Client: Which surface does this antibody Fv cover on its target, a bacterial putative transcriptional regulator with C-terminal CBS domains?

Target sequence: MTNSTVQIVNQNIKNYRIANGLTQEKLADLCNISRDYISEIERGKKFPSLKRLFVIAEAMGIEAYKLLM

Starting Fv: VH: EVQLVESGGGLVQPGGSLRLSCAASGFTFKKFFMNWVRQAPGKGLEWVGEISPGSPTPTTHYAESVKGRFTISRDDSKNSLYLQMNSLKTEDTAVYYCARESGDSEYYSDPEEKKDPWGQGTTVTVSS VL: DIVMTQTPLSLSVTPGQPASISCKSSQSVLGLNGYNYLNWVLQKPGQSPQRLIYEASNRDSGVPDRFSGSGSGTDFTLKISRVEAEDVGVYYCMQNLLTTTFGQGTKLEIK

Structure prediction before any mutation:
Amino acid sequence: MTNSTVQIVNQNIKNYRIANGLTQEKLADLCNISRDYISEIERGKKFPSLKRLFVIAEAMGIEAYKLLM
Amino acid sequence: EVQLVESGGGLVQPGGSLRLSCAASGFTFKKFFMNWVRQAPGKGLEWVGEISPGSPTPTTHYAESVKGRFTISRDDSKNSLYLQMNSLKTEDTAVYYCARESGDSEYYSDPEEKKDPWGQGTTVTVSS
Amino acid sequence: DIVMTQTPLSLSVTPGQPASISCKSSQSVLGLNGYNYLNWVLQKPGQSPQRLIYEASNRDSGVPDRFSGSGSGTDFTLKISRVEAEDVGVYYCMQNLLTTTFGQGTKLEIK
Repeated sequence: MTNSTVQIVNQNIKNYRIANGLTQEKLADLCNISRDYISEIERGKKFPSLKRLFVIAEAMGIEAYKLLM
Repeated sequence: EVQLVESGGGLVQPGGSLRLSCAASGFTFKKFFMNWVRQAPGKGLEWVGEISPGSPTPTTHYAESVKGRFTISRDDSKNSLYLQMNSLKTEDTAVYYCARESGDSEYYSDPEEKKDPWGQGTTVTVSS
Repeated sequence: DIVMTQTPLSLSVTPGQPASISCKSSQSVLGLNGYNYLNWVLQKPGQSPQRLIYEASNRDSGVPDRFSGSGSGTDFTLKISRVEAEDVGVYYCMQNLLTTTFGQGTKLEIK
């Protein structure tokens, strides 16, 4: 797995969140995680586990594979 | 003090149904992945399935041996995890444990939240 | 499914001697975040299972430092530097990358 894949996933989370009209706080509420964690993911400071990616994707109403594209 | 207490086990005939409950206390239940794990008499541990945190639709995954027969659900307002078991077979006879899964250690800052406690188990016997 | 294979399945150890358990996975359990989703779980006689090691090498709090985990990807090892009577039980490796699977277990006895 490459650094570019990590960057793509983090950018996709941000882009899909914005496209769904969600604030970081609202996405965090749907996932039952902290807003700070969503912010750290989008800023590239943390990278979620595969299980966590599925939770984030479900909250945005998309299939998880789209976060990898 | 973190506690997980399973209940609802018992004797049931093949083809029957049973619903197990796991009551959680001492932690923020809604934040965690939860698992069911079983152990047949004299055998090793076998994963049954998991349910994610999240609202309104948590994700679930199941072992192949129980897919289509078992359903995991959670009620975060009651701090409870459930296992609905249908079409029970004799090979489903086991002690059933619920277990908390912290998962990604980077997410949890509280040391207690990085632990994966298990309940004491409830016994299901499937026999004619 | 990721198959976890433990060796040996049984160990009989003189107190104070070391023990080593191998766990091999059929597929890599290394996550995109660089963590190995590999755990070691102990079930003492008559008790519920308890986790000892997470992310291949991190001891849970309260676990003695004579327990150490190592490995990456598909090959993992649990070592006990000096076995004590309280270490008796069945040791399972367990992966939780996406789904969860357990190894067959290794029964540790005192000789």

Consultant: It covers a patch of helices and loops, mainly target Leu30 to Tyr37 and Lys46 to Val55. Target Lys51 sits among heavy-chain Phe33, Glu50 and Glu101 and light-chain Leu98, while CDR-L1 lies against target Phe47 and Ser49. Numbering is sequential along each chain and follows no antibody scheme. Nothing here is measured: structures and outcomes alike come from a prediction model.

Client: Evaluate heavy-chain p.Glu50Gln + p.Tyr107Trp: better binder, worse binder, or equivalent?

Consultant: Equivalent, as predicted, so the starting design remains the current lead. Gln50 still rests against target Lys51 but gives up the salt bridge. Trp107 leaves target Ile33, keeps Tyr37, and reaches Ile41, Lys46 and Phe47. The changes may offset each other, or both may matter little.

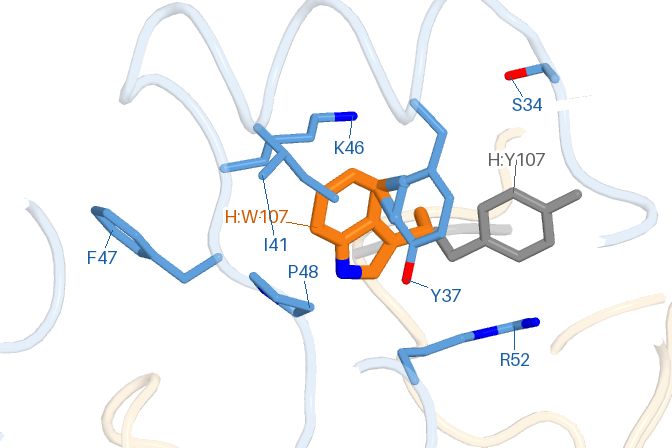
Heavy-chain p.Tyr107Trp, with the old side chain gray, the new one orange, and target residues including Tyr37, Ile41, Lys46 and Phe47 blue. Dashes in these pictures mark polar contacts in a single prediction; the text follows the consensus of the predictions, so the two can differ.

Client: Sort heavy-chain p.Pro53Asp into a bin: stronger binder, weaker binder, or no change.

Consultant: Weaker binder, by prediction. Pro53 in CDR-H2 only grazes target Cys31, Asn32, Arg52 and Val55. Aspartate forms a salt bridge with that arginine, but the backbone hydrogen bond from heavy-chain Ser55 to target Leu30 disappears. The rigid proline may be holding the loop in shape.

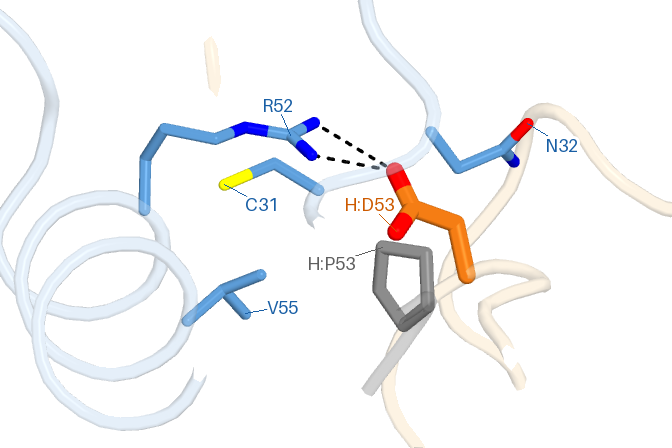
Heavy-chain p.Pro53Asp beside target Cys31, Asn32, Arg52 and Val55.

Client: If heavy-chain p.Lys31Gln + p.Tyr107Leu were built, would it beat the current lead?

Consultant: Probably not; they are expected to be even. Position 31 in CDR-H1 hardly reaches target Asn32 and Arg52 with either residue. Leu107 lies against target Ile33 and Tyr37 as tyrosine does, suggesting that this contact can manage without an aromatic ring.

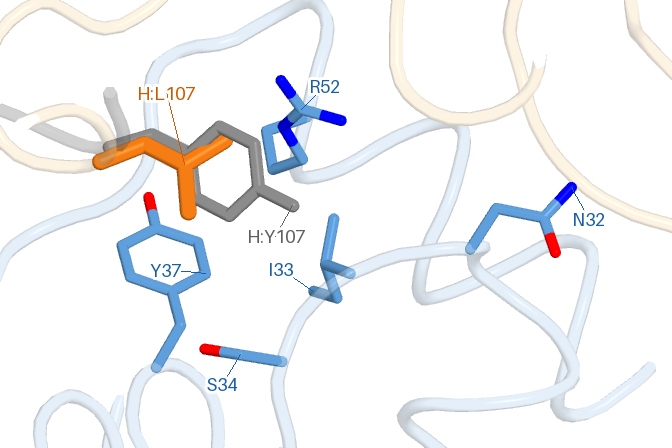
Heavy-chain p.Tyr107Leu near target Ile33, Ser34 and Tyr37.

Client: Frankly, is heavy-chain p.Pro53Tyr + p.Tyr107Ile bad news for binding?

Consultant: Yes, predicted binding suffers. Tyr53 presses against the target residues that proline only skims and hydrogen-bonds to target Arg52. Ile107 keeps target Ile33 and Tyr37 and also meets Arg52, which loses its hydrogen bond to heavy-chain Tyr108. More contact need not mean a better fit, though this pair cannot tell us which mutation is responsible.

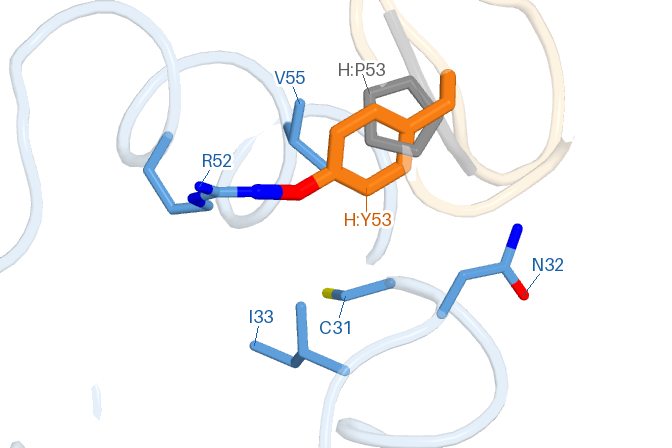
Heavy-chain p.Pro53Tyr with target Cys31, Asn32, Arg52 and Val55.

Client: Does heavy-chain p.Ser52Leu gain or lose affinity relative to the current lead?

Consultant: Neither, in the model. Leucine in this CDR-H2 position turns a glancing touch on target Val55 into hydrophobic packing. Meanwhile, heavy-chain Asp104 trades its hydrogen bond to the backbone of target Ser49 for one to target Tyr37. With no net benefit, serine stays.

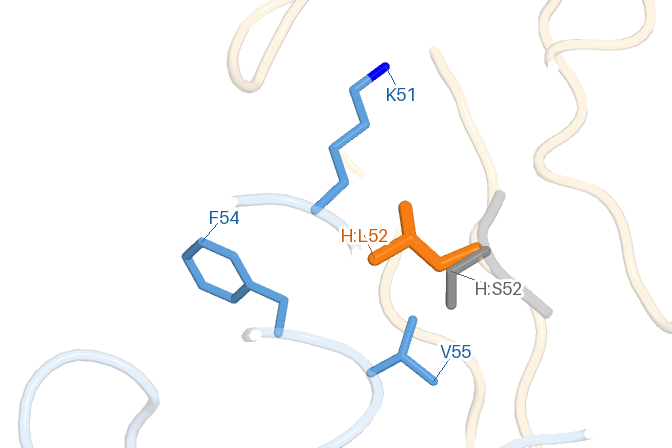
Heavy-chain p.Ser52Leu near target Lys51, Phe54 and Val55.

Client: Is heavy-chain p.Ser55Ala better, worse, or equivalent?

Consultant: The prediction is equivalent. This CDR-H2 residue bonds to target Leu30 backbone to backbone, which alanine does equally well. The serine hydroxyl seems dispensable, and the current lead is unchanged.

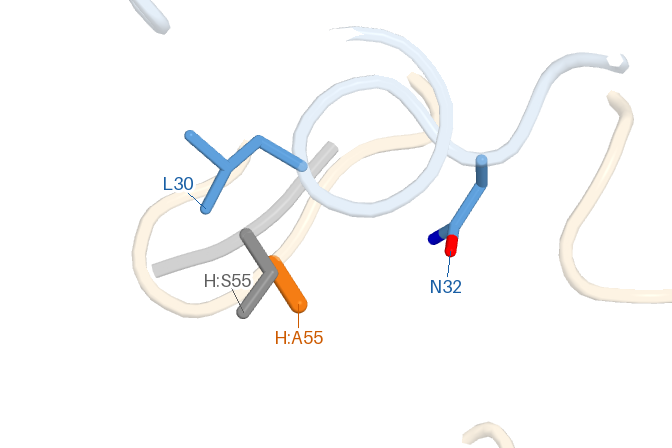
Heavy-chain p.Ser55Ala beside target Leu30 and Asn32.

Client: Where does heavy-chain p.Glu50Gln + p.Ser55Lys belong: stronger, weaker, or no change?

Consultant: Stronger, as computed, and this design becomes the current lead. Lys55 keeps the backbone bond to target Leu30, settles against that residue, and forms a salt bridge with target Asp29. Gln50 loses the salt bridge and most contact with target Lys51, which gains a hydrogen bond to the backbone of light-chain Asn96. A long, positive side chain reaching an acidic neighbor is a plausible explanation, but neither mutation is tested alone. Both carry forward.

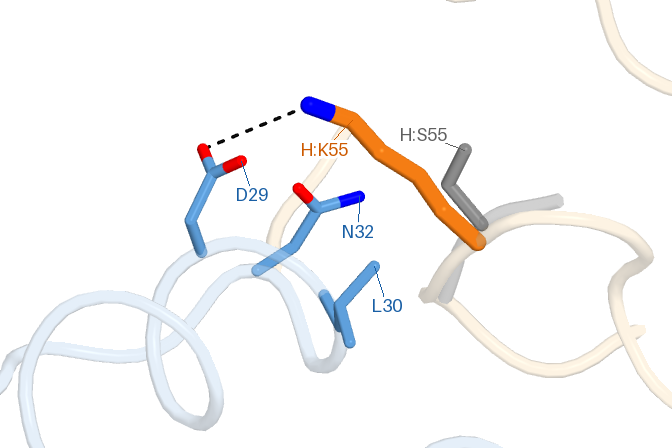
Heavy-chain p.Ser55Lys with target Asp29, Leu30 and Asn32.

Client: Assuming light-chain p.Tyr37Trp were built, would it outdo that design?

Consultant: Probably not; it is predicted to fall short. Either ring in this CDR-L1 position rests on target Ser49, and heavy-chain Gln50 gains packing against target Lys51. These contacts do not explain the decline.

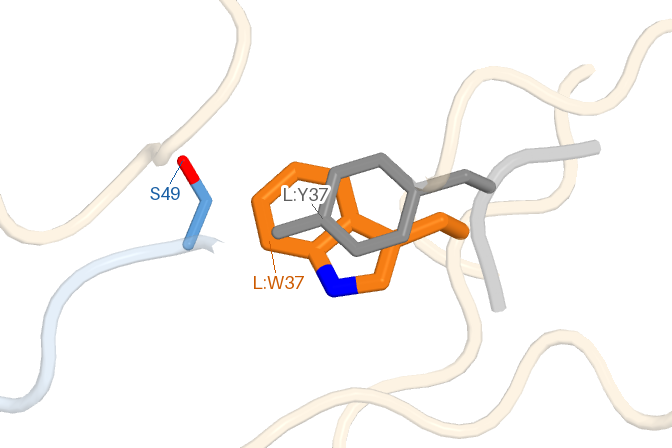
Light-chain p.Tyr37Trp beside target Ser49.

Client: Plainly, does heavy-chain p.Gly103Pro hurt binding?

Consultant: No, modelled binding rises, and the mutation joins the current lead. Glycine has no lasting contact, whereas proline sits against target Lys51. Further along CDR-H3, Asp104 now packs against target Arg52, Glu106 against target Lys46, and Tyr107 hydrogen-bonds to the backbone of target Ser34. Proline restricts backbone motion, so it may steady the loop in a shape that suits this surface.

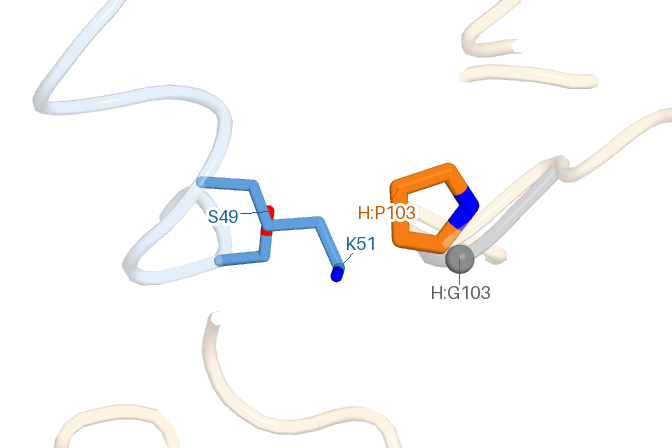
Heavy-chain p.Gly103Pro near target Ser49 and Lys51.

Client: Tell me whether heavy-chain p.Tyr107Arg + p.Tyr108His loses or gains affinity.

Consultant: It loses a great deal of predicted affinity. Arg107 abandons target Ile33, Ser34 and Tyr37 and merely brushes Lys46. His108 drops the hydrogen bond to target Arg52 and finds no stable partner, while neighboring CDR-H3 residues lose packing too. A positive charge probably suits neither the hydrophobic patch nor its basic surroundings, although both mutations could contribute.

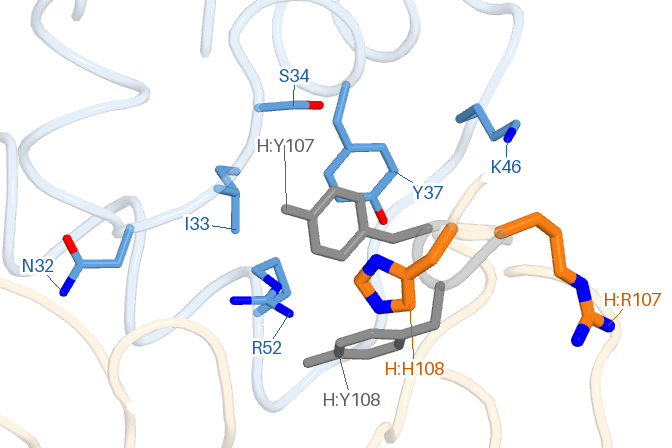
Heavy-chain p.Tyr107Arg + p.Tyr108His with target Ile33, Ser34, Tyr37, Lys46 and Arg52.

Client: Evaluate heavy-chain p.Phe33Asn + light-chain p.Tyr37Thr: better, worse, or equivalent?

Consultant: Far worse in the prediction, which can no longer place the Fv reliably. In the current lead, heavy-chain Phe33 covers target Lys51, Arg52 and Val55, and light-chain Tyr37 covers target Ser49. Swapping both rings for small polar groups likely removes important packing, but their separate effects are unknown.

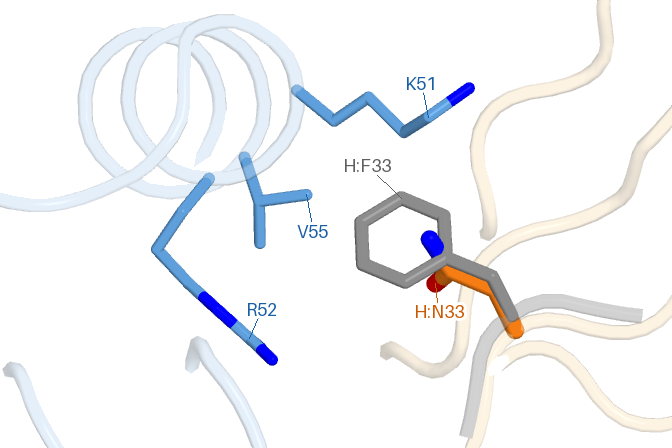
Heavy-chain p.Phe33Asn, laid onto the earlier design's pose, with target Lys51, Arg52 and Val55.

Client: Sort light-chain p.Asn33Val + p.Asn96Asp: stronger, weaker, or no change.

Consultant: Weaker, the model says. Val33 stays against target Phe47 but has no side-chain amide to hydrogen-bond with its backbone. Asp96 in CDR-L3 keeps its backbone bond to target Lys51 without gaining a salt bridge, and light-chain Leu98 loses its own backbone bond to that lysine. The missing hydrogen bonds may account for the drop.

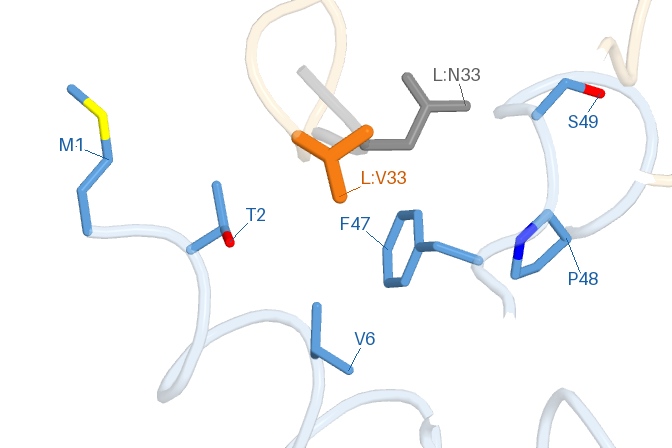
Light-chain p.Asn33Val near target Phe47, Pro48 and Ser49.

Client: Would a design with light-chain p.Leu32Tyr beat the current lead?

Consultant: Most likely, yes, according to the prediction, and it takes over as the current lead. Leucine touches target Met1 and Phe47. Tyrosine instead nestles among target Thr5, Val6, Val9, Pro48, Leu53 and Leu68 and hydrogen-bonds to the Pro48 backbone, as light-chain Asn33 now does too. A large ring with a polar tip appears well matched to a mostly hydrophobic pocket with an accessible backbone group.

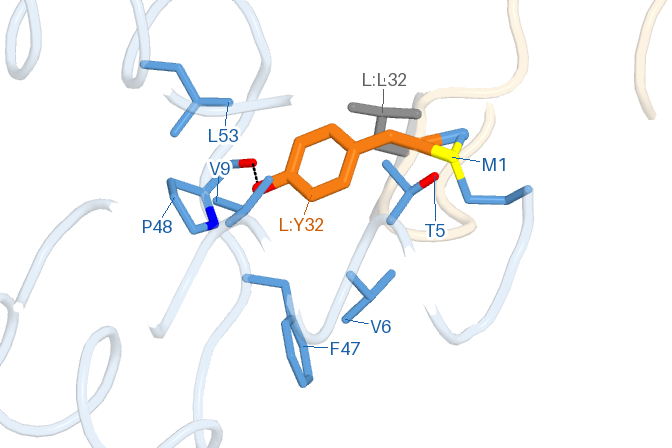
Light-chain p.Leu32Tyr among target Thr5, Val6, Val9, Pro48 and Leu53.

Client: Is heavy-chain p.Pro53Tyr, on its own this time, bad news?

Consultant: Yes, computed binding suffers badly. Tyrosine again replaces proline's faint contacts with packing against target Cys31, Asn32 and Val55 and a hydrogen bond to Arg52. However, heavy-chain Lys55 loses its salt bridge to target Asp29, and heavy-chain Phe33 and Pro103 come away from target Arg52 and Lys51, respectively. As with aspartate, replacing this proline seems to disturb contacts elsewhere.

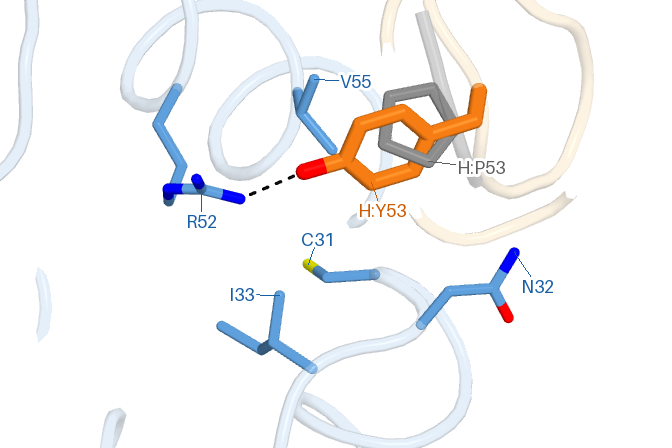
Heavy-chain p.Pro53Tyr beside target Cys31, Asn32, Ile33, Arg52 and Val55.

Client: Is affinity gained or lost with heavy-chain p.Gly54Ala + p.Glu106Ile?

Consultant: It is predicted to be lost. Position 54 makes only marginal contact either way. Glu106 lies along target Lys46, bonds to it through its own backbone, and hydrogen-bonds to the backbone of target Phe47; isoleucine keeps none of this. Heavy-chain Tyr107 also loses its bond to target Ser34. That points toward CDR-H3, though an effect of Ala54 cannot be excluded.

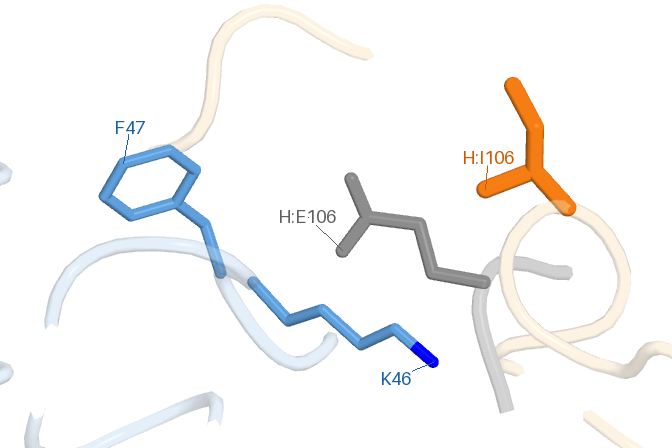
Heavy-chain p.Glu106Ile with target Lys46 and Phe47.

Client: How does heavy-chain p.Tyr108Phe rate: better, worse, or equivalent?

Consultant: Equivalent, as modelled, so tyrosine stays. Without the hydroxyl, the ring loses its hydrogen bond to target Arg52 and only skims it. That bond appears to add little here.

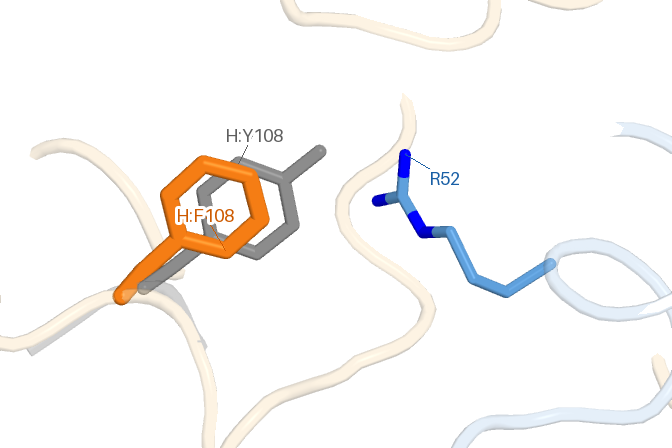
Heavy-chain p.Tyr108Phe beside target Arg52.

Client: Which design is best overall?

Consultant: The one carrying heavy-chain p.Glu50Gln + p.Ser55Lys + p.Gly103Pro and light-chain p.Leu32Tyr. It is predicted to bind far better than the start, with a confidently modelled interface.

Its sequence: VH: EVQLVESGGGLVQPGGSLRLSCAASGFTFKKFFMNWVRQAPGKGLEWVGQISPGKPTPTTHYAESVKGRFTISRDDSKNSLYLQMNSLKTEDTAVYYCARESPDSEYYSDPEEKKDPWGQGTTVTVSS VL: DIVMTQTPLSLSVTPGQPASISCKSSQSVLGYNGYNYLNWVLQKPGQSPQRLIYEASNRDSGVPDRFSGSGSGTDFTLKISRVEAEDVGVYYCMQNLLTTTFGQGTKLEIK

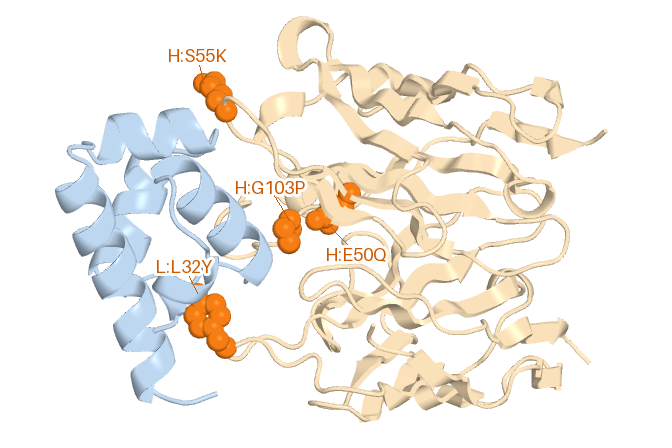
The final complex, with the target pale blue, the binder pale orange, and side chains that differ from the start as orange spheres.

Client: What does this target want from a binder?

Consultant: The predictions favor surrounding target Lys51 and Arg52 with both packing and negative charge: heavy-chain Phe33 and Pro103 supply the first, and heavy-chain Glu101 and Asp104 the second. On the light chain, they favor tyrosine at 32 for the hydrophobic pocket, with Asn33 bonding to the target backbone and Tyr37 over target Ser49. On the heavy chain, they favor Lys55 near target Asp29, together with Gln50, and keeping Glu106 beside target Lys46. Heavy-chain 107 seems to want a sizable hydrophobic side chain, while 108 can spare its hydroxyl.

They disfavor aspartate or tyrosine in place of heavy-chain Pro53, despite the new contacts, and tryptophan at light-chain 37. The paired mutations also warn against removing the rings of heavy-chain Phe33 and light-chain Tyr37 together, putting arginine and histidine at heavy-chain 107 and 108, or trading polar side chains that bond to the target backbone for hydrophobic ones.